Biochemist: The target is a bacterial HTH HARE-type domain-containing protein, possibly just one domain of it, and the binder is a nanobody.

Target sequence: MYAKTEAAYLILKDYKKPLHVREIIRIALANGMFETKGKTPELSLSASIYSENKLRTQKGESLRFCRIGKETWGLIEWGLEPIKPKVSKWVRRG

Starting nanobody: QVQLVESGGGLVQVGGSLRLSCVVSGSVDRLFLMGWYRQAPGKRREMVADIVSSGYALYAGSVKGRFTISRDNAKKTSYLQMNNVKPEDTGVYYCRLLSGGPYWGQGTQVTVSS

Predicted structure:
Amino acid sequence: MYAKTEAAYLILKDYKKPLHVREIIRIALANGMFETKGKTPELSLSASIYSENKLRTQKGESLRFCRIGKETWGLIEWGLEPIKPKVSKWVRRG
Amino acid sequence: QVQLVESGGGLVQVGGSLRLSCVVSGSVDRLFLMGWYRQAPGKRREMVADIVSSGYALYAGSVKGRFTISRDNAKKTSYLQMNNVKPEDTGVYYCRLLSGGPYWGQGTQVTVSS
């Protein structure tokens, strides 16, 4: 059993492209990575990602997830190539 | 049908090294997450390491720095290099594949002797 944000991270790392939360959930549930009991699994996953981003910001840690579009997430590390927009402070983790 | 076959288990002295292999046979759509789990007598099966197709790996805290997981996607094989083994590493090691659902191997015994 994986935490929702860990499952999302592993899925994005493997698929190497932004995915809609619905797809992330489909893949995670098909593989038994976590379970959902609520009626709003997309909102629950999104909330977990936002909560992780908030916690990492409070701790001064780099974020892992960036919102690419409506309910669509990618990884910050994908956009941390040599010349990035000034609004991003993220660094690649080794 | 998908089958996972572990090999490389056996007896190893404390502080020694052992390399486990897991070969996936059969038709799978996507080799997503490959991993190794272990179960000591009287304990629940626990995660040891996971690795995605790009090579990103996660480790249990108890093995970080001592064990290394790797994979060869062309050979549909994962490897677990176990270094500086401890008595607590004794158990049955299972490879696992996530590919539209979990698949498990039969397990291979690792016994760490003093």

Where is the site?

Structural biologist: It is mostly helical, taking in the target's Y9, L10, I11, K13, D14, Y15, A30 and N31, plus Y2 and M33 in loops. Numbering runs sequentially along each chain, not by an antibody scheme. All structures and effects here are computed, with no experimental confirmation.

Biochemist: Each step alters the template, meaning the best nanobody so far. Might L31I, in CDR1, be expected to bind more poorly?

Structural biologist: Yes, poorer binding is expected, so the template stays. Leucine only grazes the target's D14, and isoleucine makes no lasting contact. So small a loss explains little; branching near the backbone may disturb the loop.

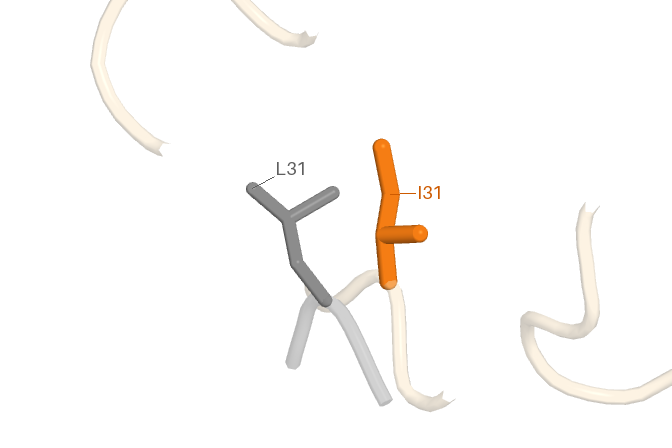
L31I, with no target residue near enough to draw; close-ups show old side chains in gray, new ones in orange and target residues in blue. Throughout, dashed lines are the polar contacts of just the one model drawn; the text counts only contacts that most of the models share.

Biochemist: Evaluate L98V in CDR3: better binder, worse, or equivalent?

Structural biologist: A far worse binder, by prediction. Leucine rests against the target's N31 and M33, whereas the valine variant cannot be placed reliably. Valine is probably too short to fill that space.

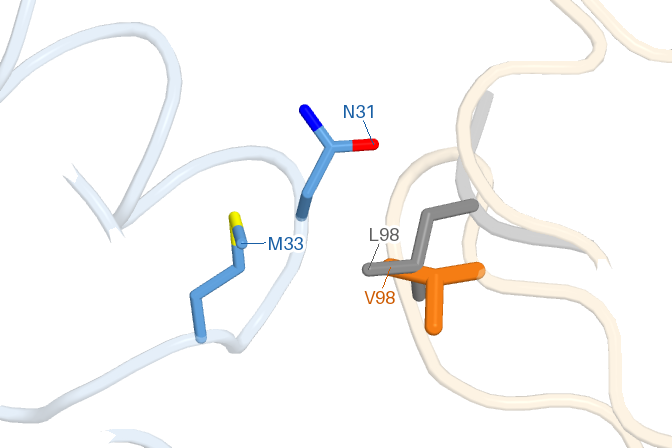
L98V beside the target's N31 and M33.

Biochemist: Rate G100N, also in CDR3, as positive, negative or null for affinity.

Structural biologist: Positive, most likely, and it enters the template. Both residues hydrogen-bond through their backbone to the target's N31, while the binder's V52 loses contact with the target's D14. The contacts don't explain the gain, though asparagine might steady the loop.

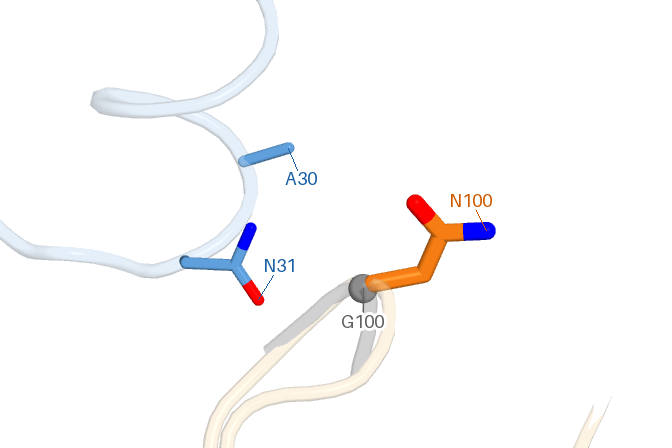
G100N with the target's A30 and N31.

Biochemist: Does S54T, in CDR2, weaken or strengthen the grip?

Structural biologist: It is predicted to strengthen it, and we carry it forward. Serine merely brushes the target's K13 and K16. Threonine hydrogen-bonds to the K13 backbone and lies against D14 and K16, while the binder's V52 gains contact with K13 and D14. The added methyl plausibly makes a snugger fit.

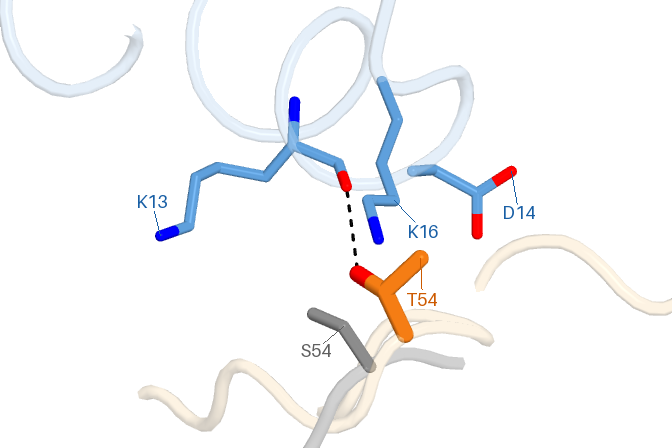
S54T among the target's K13, D14 and K16.

Biochemist: Might G101R, in CDR3, bind more poorly?

Structural biologist: No; binding should be similar, so glycine stays. Its backbone hydrogen-bonds to the target's A30 and N31, which arginine hardly reaches, and the binder's N100 loses its bond too. Packing shifts may compensate: the binder's F32 trades target N31 for I27, and its P102 meets N31.

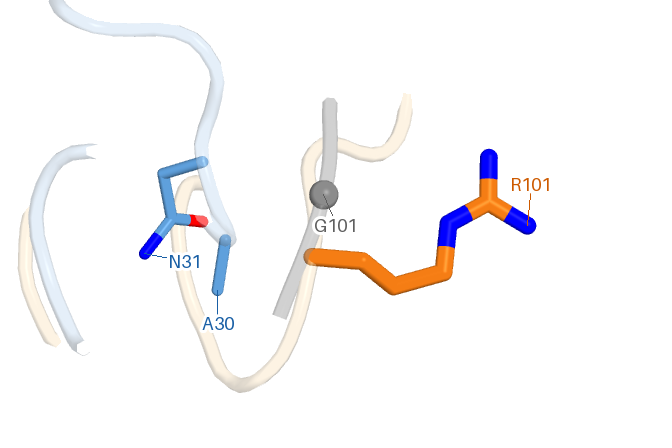
G101R near the target's A30 and N31.

Biochemist: How would you evaluate V52Y in CDR2?

Structural biologist: As a much worse binder in the prediction. Valine nestles against the target's L10, K13 and D14; with tyrosine, no credible arrangement emerges. A large ring probably cannot fit so close to the helix.

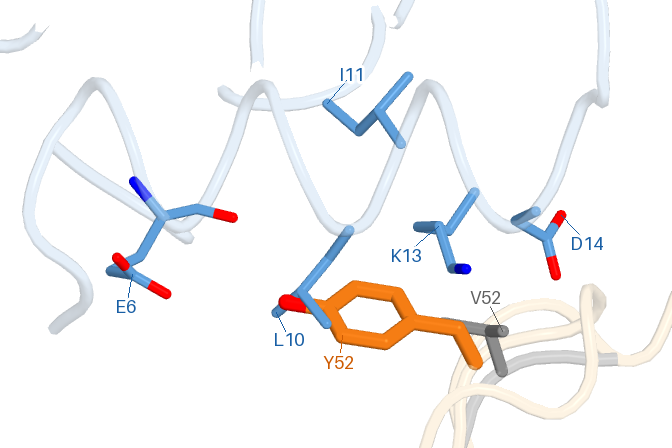
V52Y laid onto the template's pose, with the target's E6, L10, I11, K13 and D14.

Biochemist: Is F32Y, in CDR1, positive, negative or null?

Structural biologist: Strongly negative, most likely. Phenylalanine sits among the target's L10, I11, D14, N31 and M33, and the tyrosine variant has no dependable binding mode. This largely hydrophobic pocket seems closely matched to phenylalanine, leaving no place for a hydroxyl.

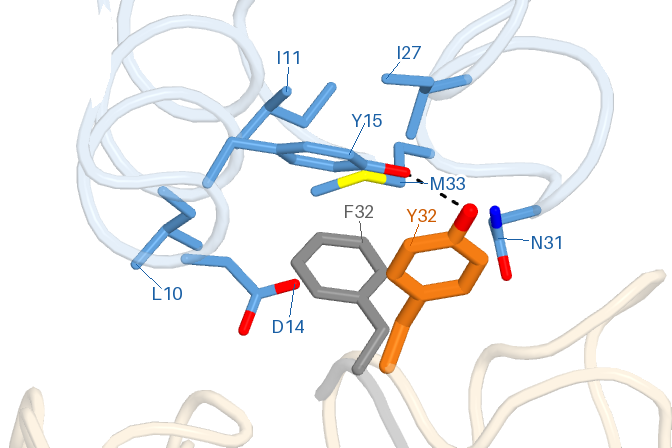
F32Y amid target residues including L10, I11, D14, N31 and M33.

Biochemist: Does T54V loosen or tighten the hold?

Structural biologist: Neither; the predicted hold is essentially unchanged, and we keep threonine. Valine gives up the hydrogen bond to the target's K13 backbone and the D14 contact, but leans on K13 and K16. The two residues are shaped alike, suggesting that shape matters more than the hydroxyl.

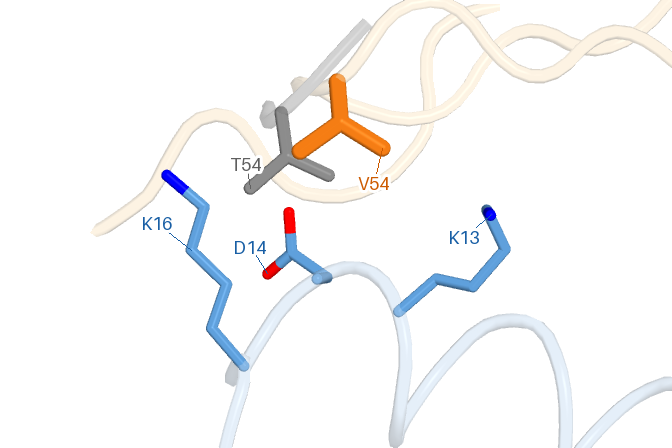
T54V with the target's K13, D14 and K16.

Biochemist: Should we expect poorer binding from Y56F in CDR2?

Structural biologist: No, it should be similar, and tyrosine stays. Either ring lies against the target's Y9, L10 and K13, so the hydroxyl appears dispensable.

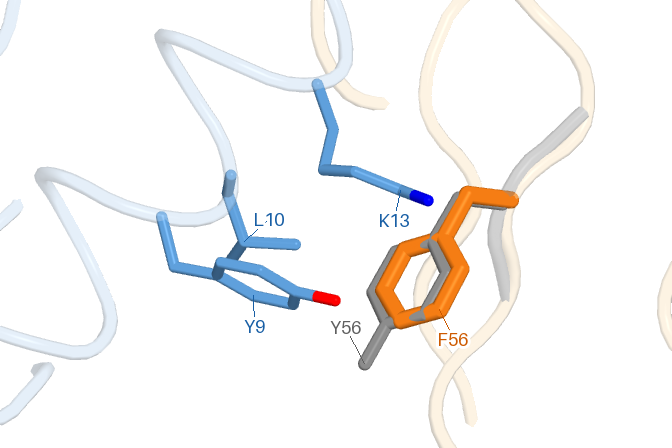
Y56F against the target's Y9, L10 and K13.

Biochemist: And Y56M: better, worse or equivalent?

Structural biologist: Predicted to be worse. Methionine keeps the target's Y9 and K13 but misses L10. The binder's L33 picks up L10, yet its V52 and T54 slip off the target's D14. A flat ring probably covers this patch better than a flexible chain.

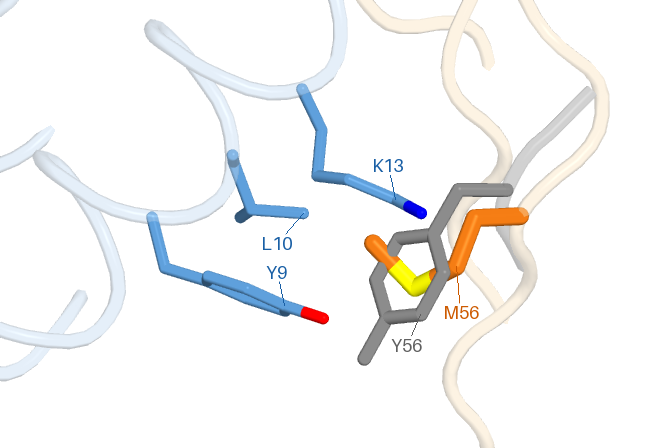
Y56M against the target's Y9, L10 and K13.

Biochemist: How do you rate R30F, in CDR1, for affinity?

Structural biologist: Negative, most likely. Arginine forms a salt bridge with the target's D14, hydrogen-bonds to its backbone and rests on Y15. Phenylalanine only skims Y15, and has neither the charge nor the hydrogen-bond donors to engage D14.

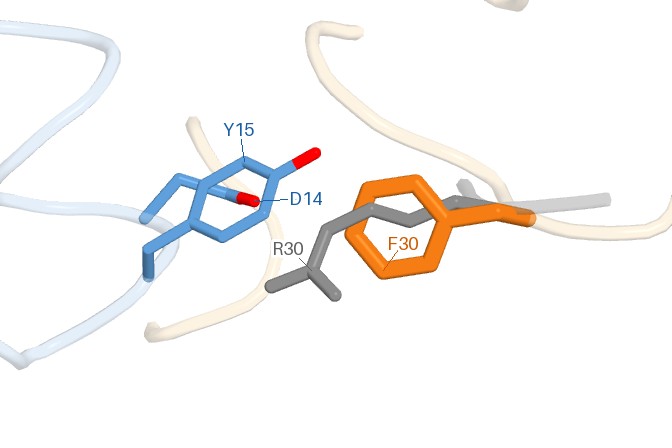
R30F beside the target's D14 and Y15.

Biochemist: Does D50P, in CDR2, weaken or strengthen the grip?

Structural biologist: It weakens it greatly in the prediction. Aspartate touches and hydrogen-bonds to the target's Y2; the proline variant finds no convincing pose. Proline lacks a backbone NH and may distort the strand, so the lost bond need not be the cause.

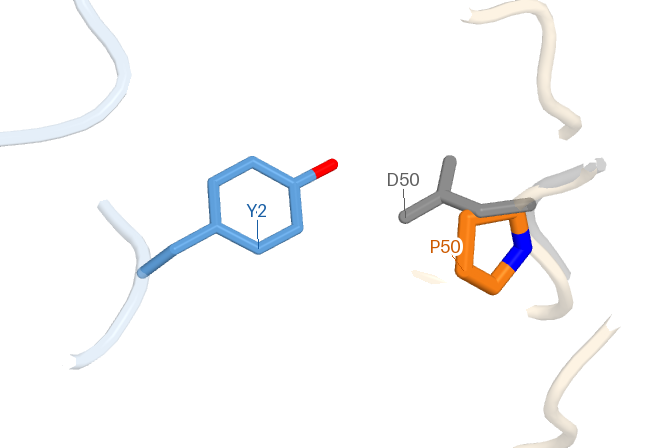
D50P laid onto the template's pose, near the target's Y2.

Biochemist: Might L58R, in CDR2, be expected to bind more poorly?

Structural biologist: No; it should bind better, and it joins the template. Leucine touched the target's L10 at the start but by now has no consistent contact. Arginine lies along L10 and forms a salt bridge with the target's E6. Either could help, and the gain comes despite the binder's D50 losing its bond to target Y2.

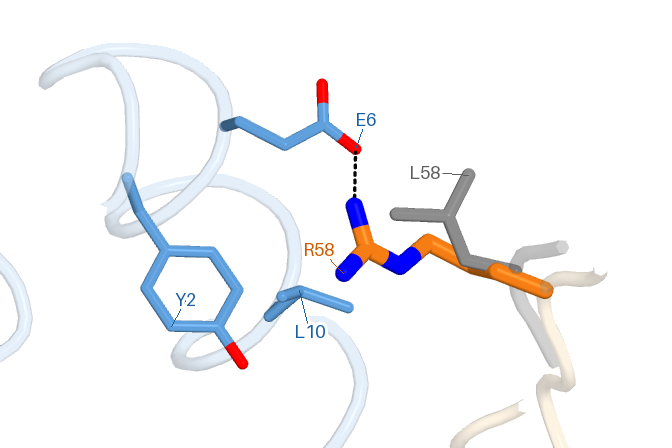
L58R with the target's Y2, E6 and L10.

Biochemist: Is F32L a better, worse or equivalent binder?

Structural biologist: Far worse, as modelled. Phenylalanine spans the pocket from the target's L10 and I11 to M33, but with leucine the complex becomes uncertain. Hydrophobicity alone seems insufficient: taken with tyrosine, this points to a need for phenylalanine's size and shape.

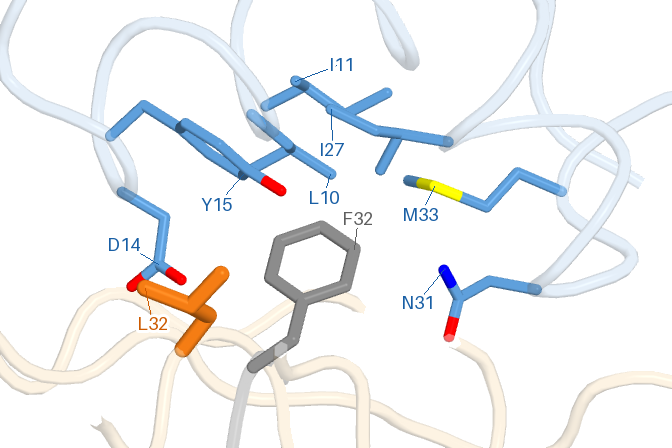
F32L amid target residues including L10, I11, D14, N31 and M33.

Biochemist: Rate R58V for affinity.

Structural biologist: Null, most likely, so arginine remains. Valine loses the salt bridge to the target's E6 and scarcely meets L10, but the binder's D50 regains its hydrogen bond to target Y2. The two arrangements may be worth about the same, so the salt bridge looks optional.

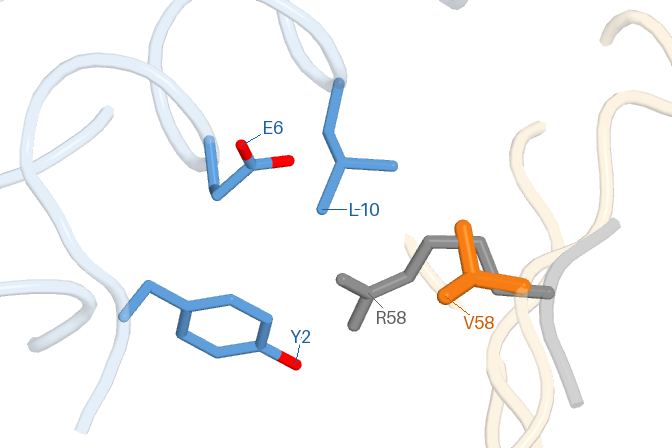
R58V with the target's Y2, E6 and L10.

Biochemist: What does T54H do to the grip?

Structural biologist: It is expected to weaken it sharply. Histidine keeps threonine's bond to the target's K13 backbone and its contacts with D14 and K16; only the binder's V52 loses touch with K13. That hardly accounts for the drop, though the bulkier ring may fit awkwardly.

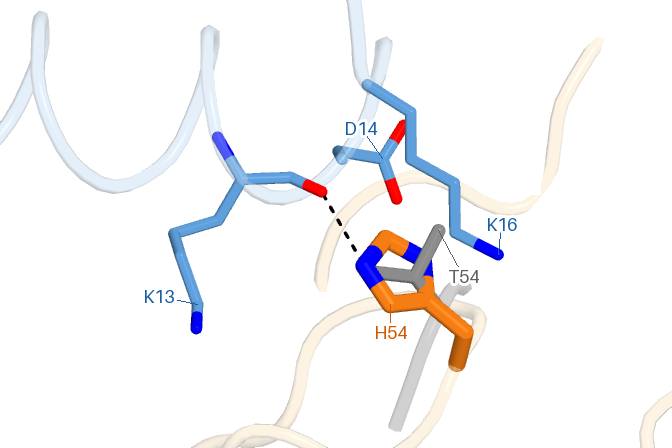
T54H among the target's K13, D14 and K16.

Biochemist: Might G101L bind more poorly?

Structural biologist: Yes, much poorer binding is expected. Glycine's backbone bonds to the target's A30 and N31 vanish, as does the binder's N100 bond to N31. The binder's R96 also loses its bond to target Y2, though D50 regains one. Arginine shed the same A30 and N31 bonds without a predicted penalty, so their loss cannot be the whole explanation.

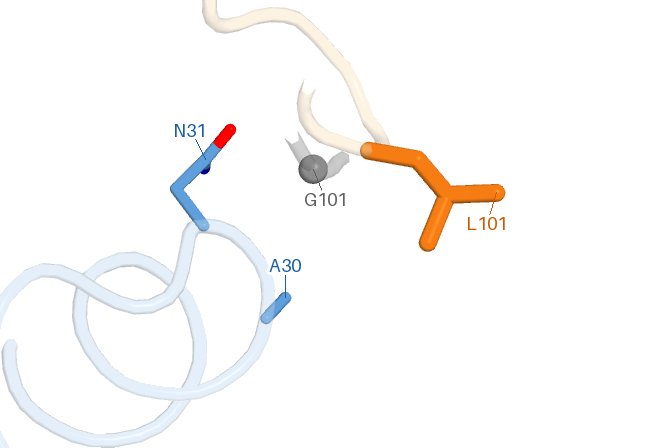
G101L near the target's A30 and N31.

Biochemist: Which design comes out best overall?

Structural biologist: The one carrying the substitutions S54T, L58R and G100N. It is predicted to bind far better than the start, with a confidently modelled interface.

Final nanobody: QVQLVESGGGLVQVGGSLRLSCVVSGSVDRLFLMGWYRQAPGKRREMVADIVSTGYARYAGSVKGRFTISRDNAKKTSYLQMNNVKPEDTGVYYCRLLSNGPYWGQGTQVTVSS

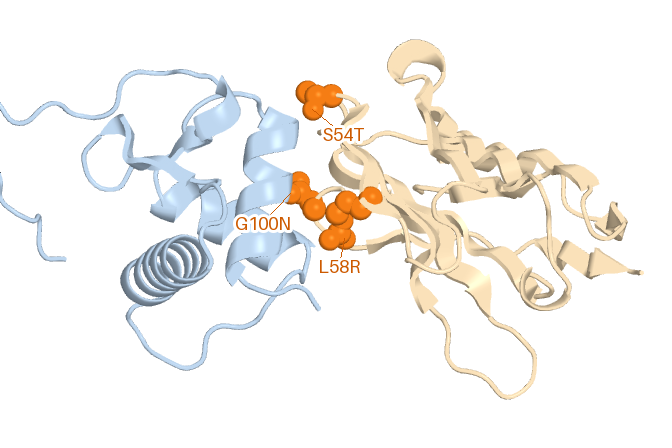
The final complex, with the target pale blue, the binder pale orange and side chains that differ from the start as orange spheres.

Biochemist: What does this target want from a binder?

Structural biologist: The predictions favor closely fitted hydrophobic side chains: the binder's F32 in the pocket around target L10, I11 and M33, a compact V52 against the helix, L98 on target N31 and M33, and an aromatic ring at 56 over target Y9, L10 and K13.

Around these, they favor the binder's R30 pairing with target D14 and a small branched residue, threonine or valine, at 54. Arginine or valine serves at 58, and asparagine beats glycine at 100, where CDR3's backbone bonds to target N31.

They argue against resizing the binder's 32, 52 or 98, and against isoleucine at 31, phenylalanine at 30, proline at 50, histidine at 54, methionine at 56 and leucine at 101.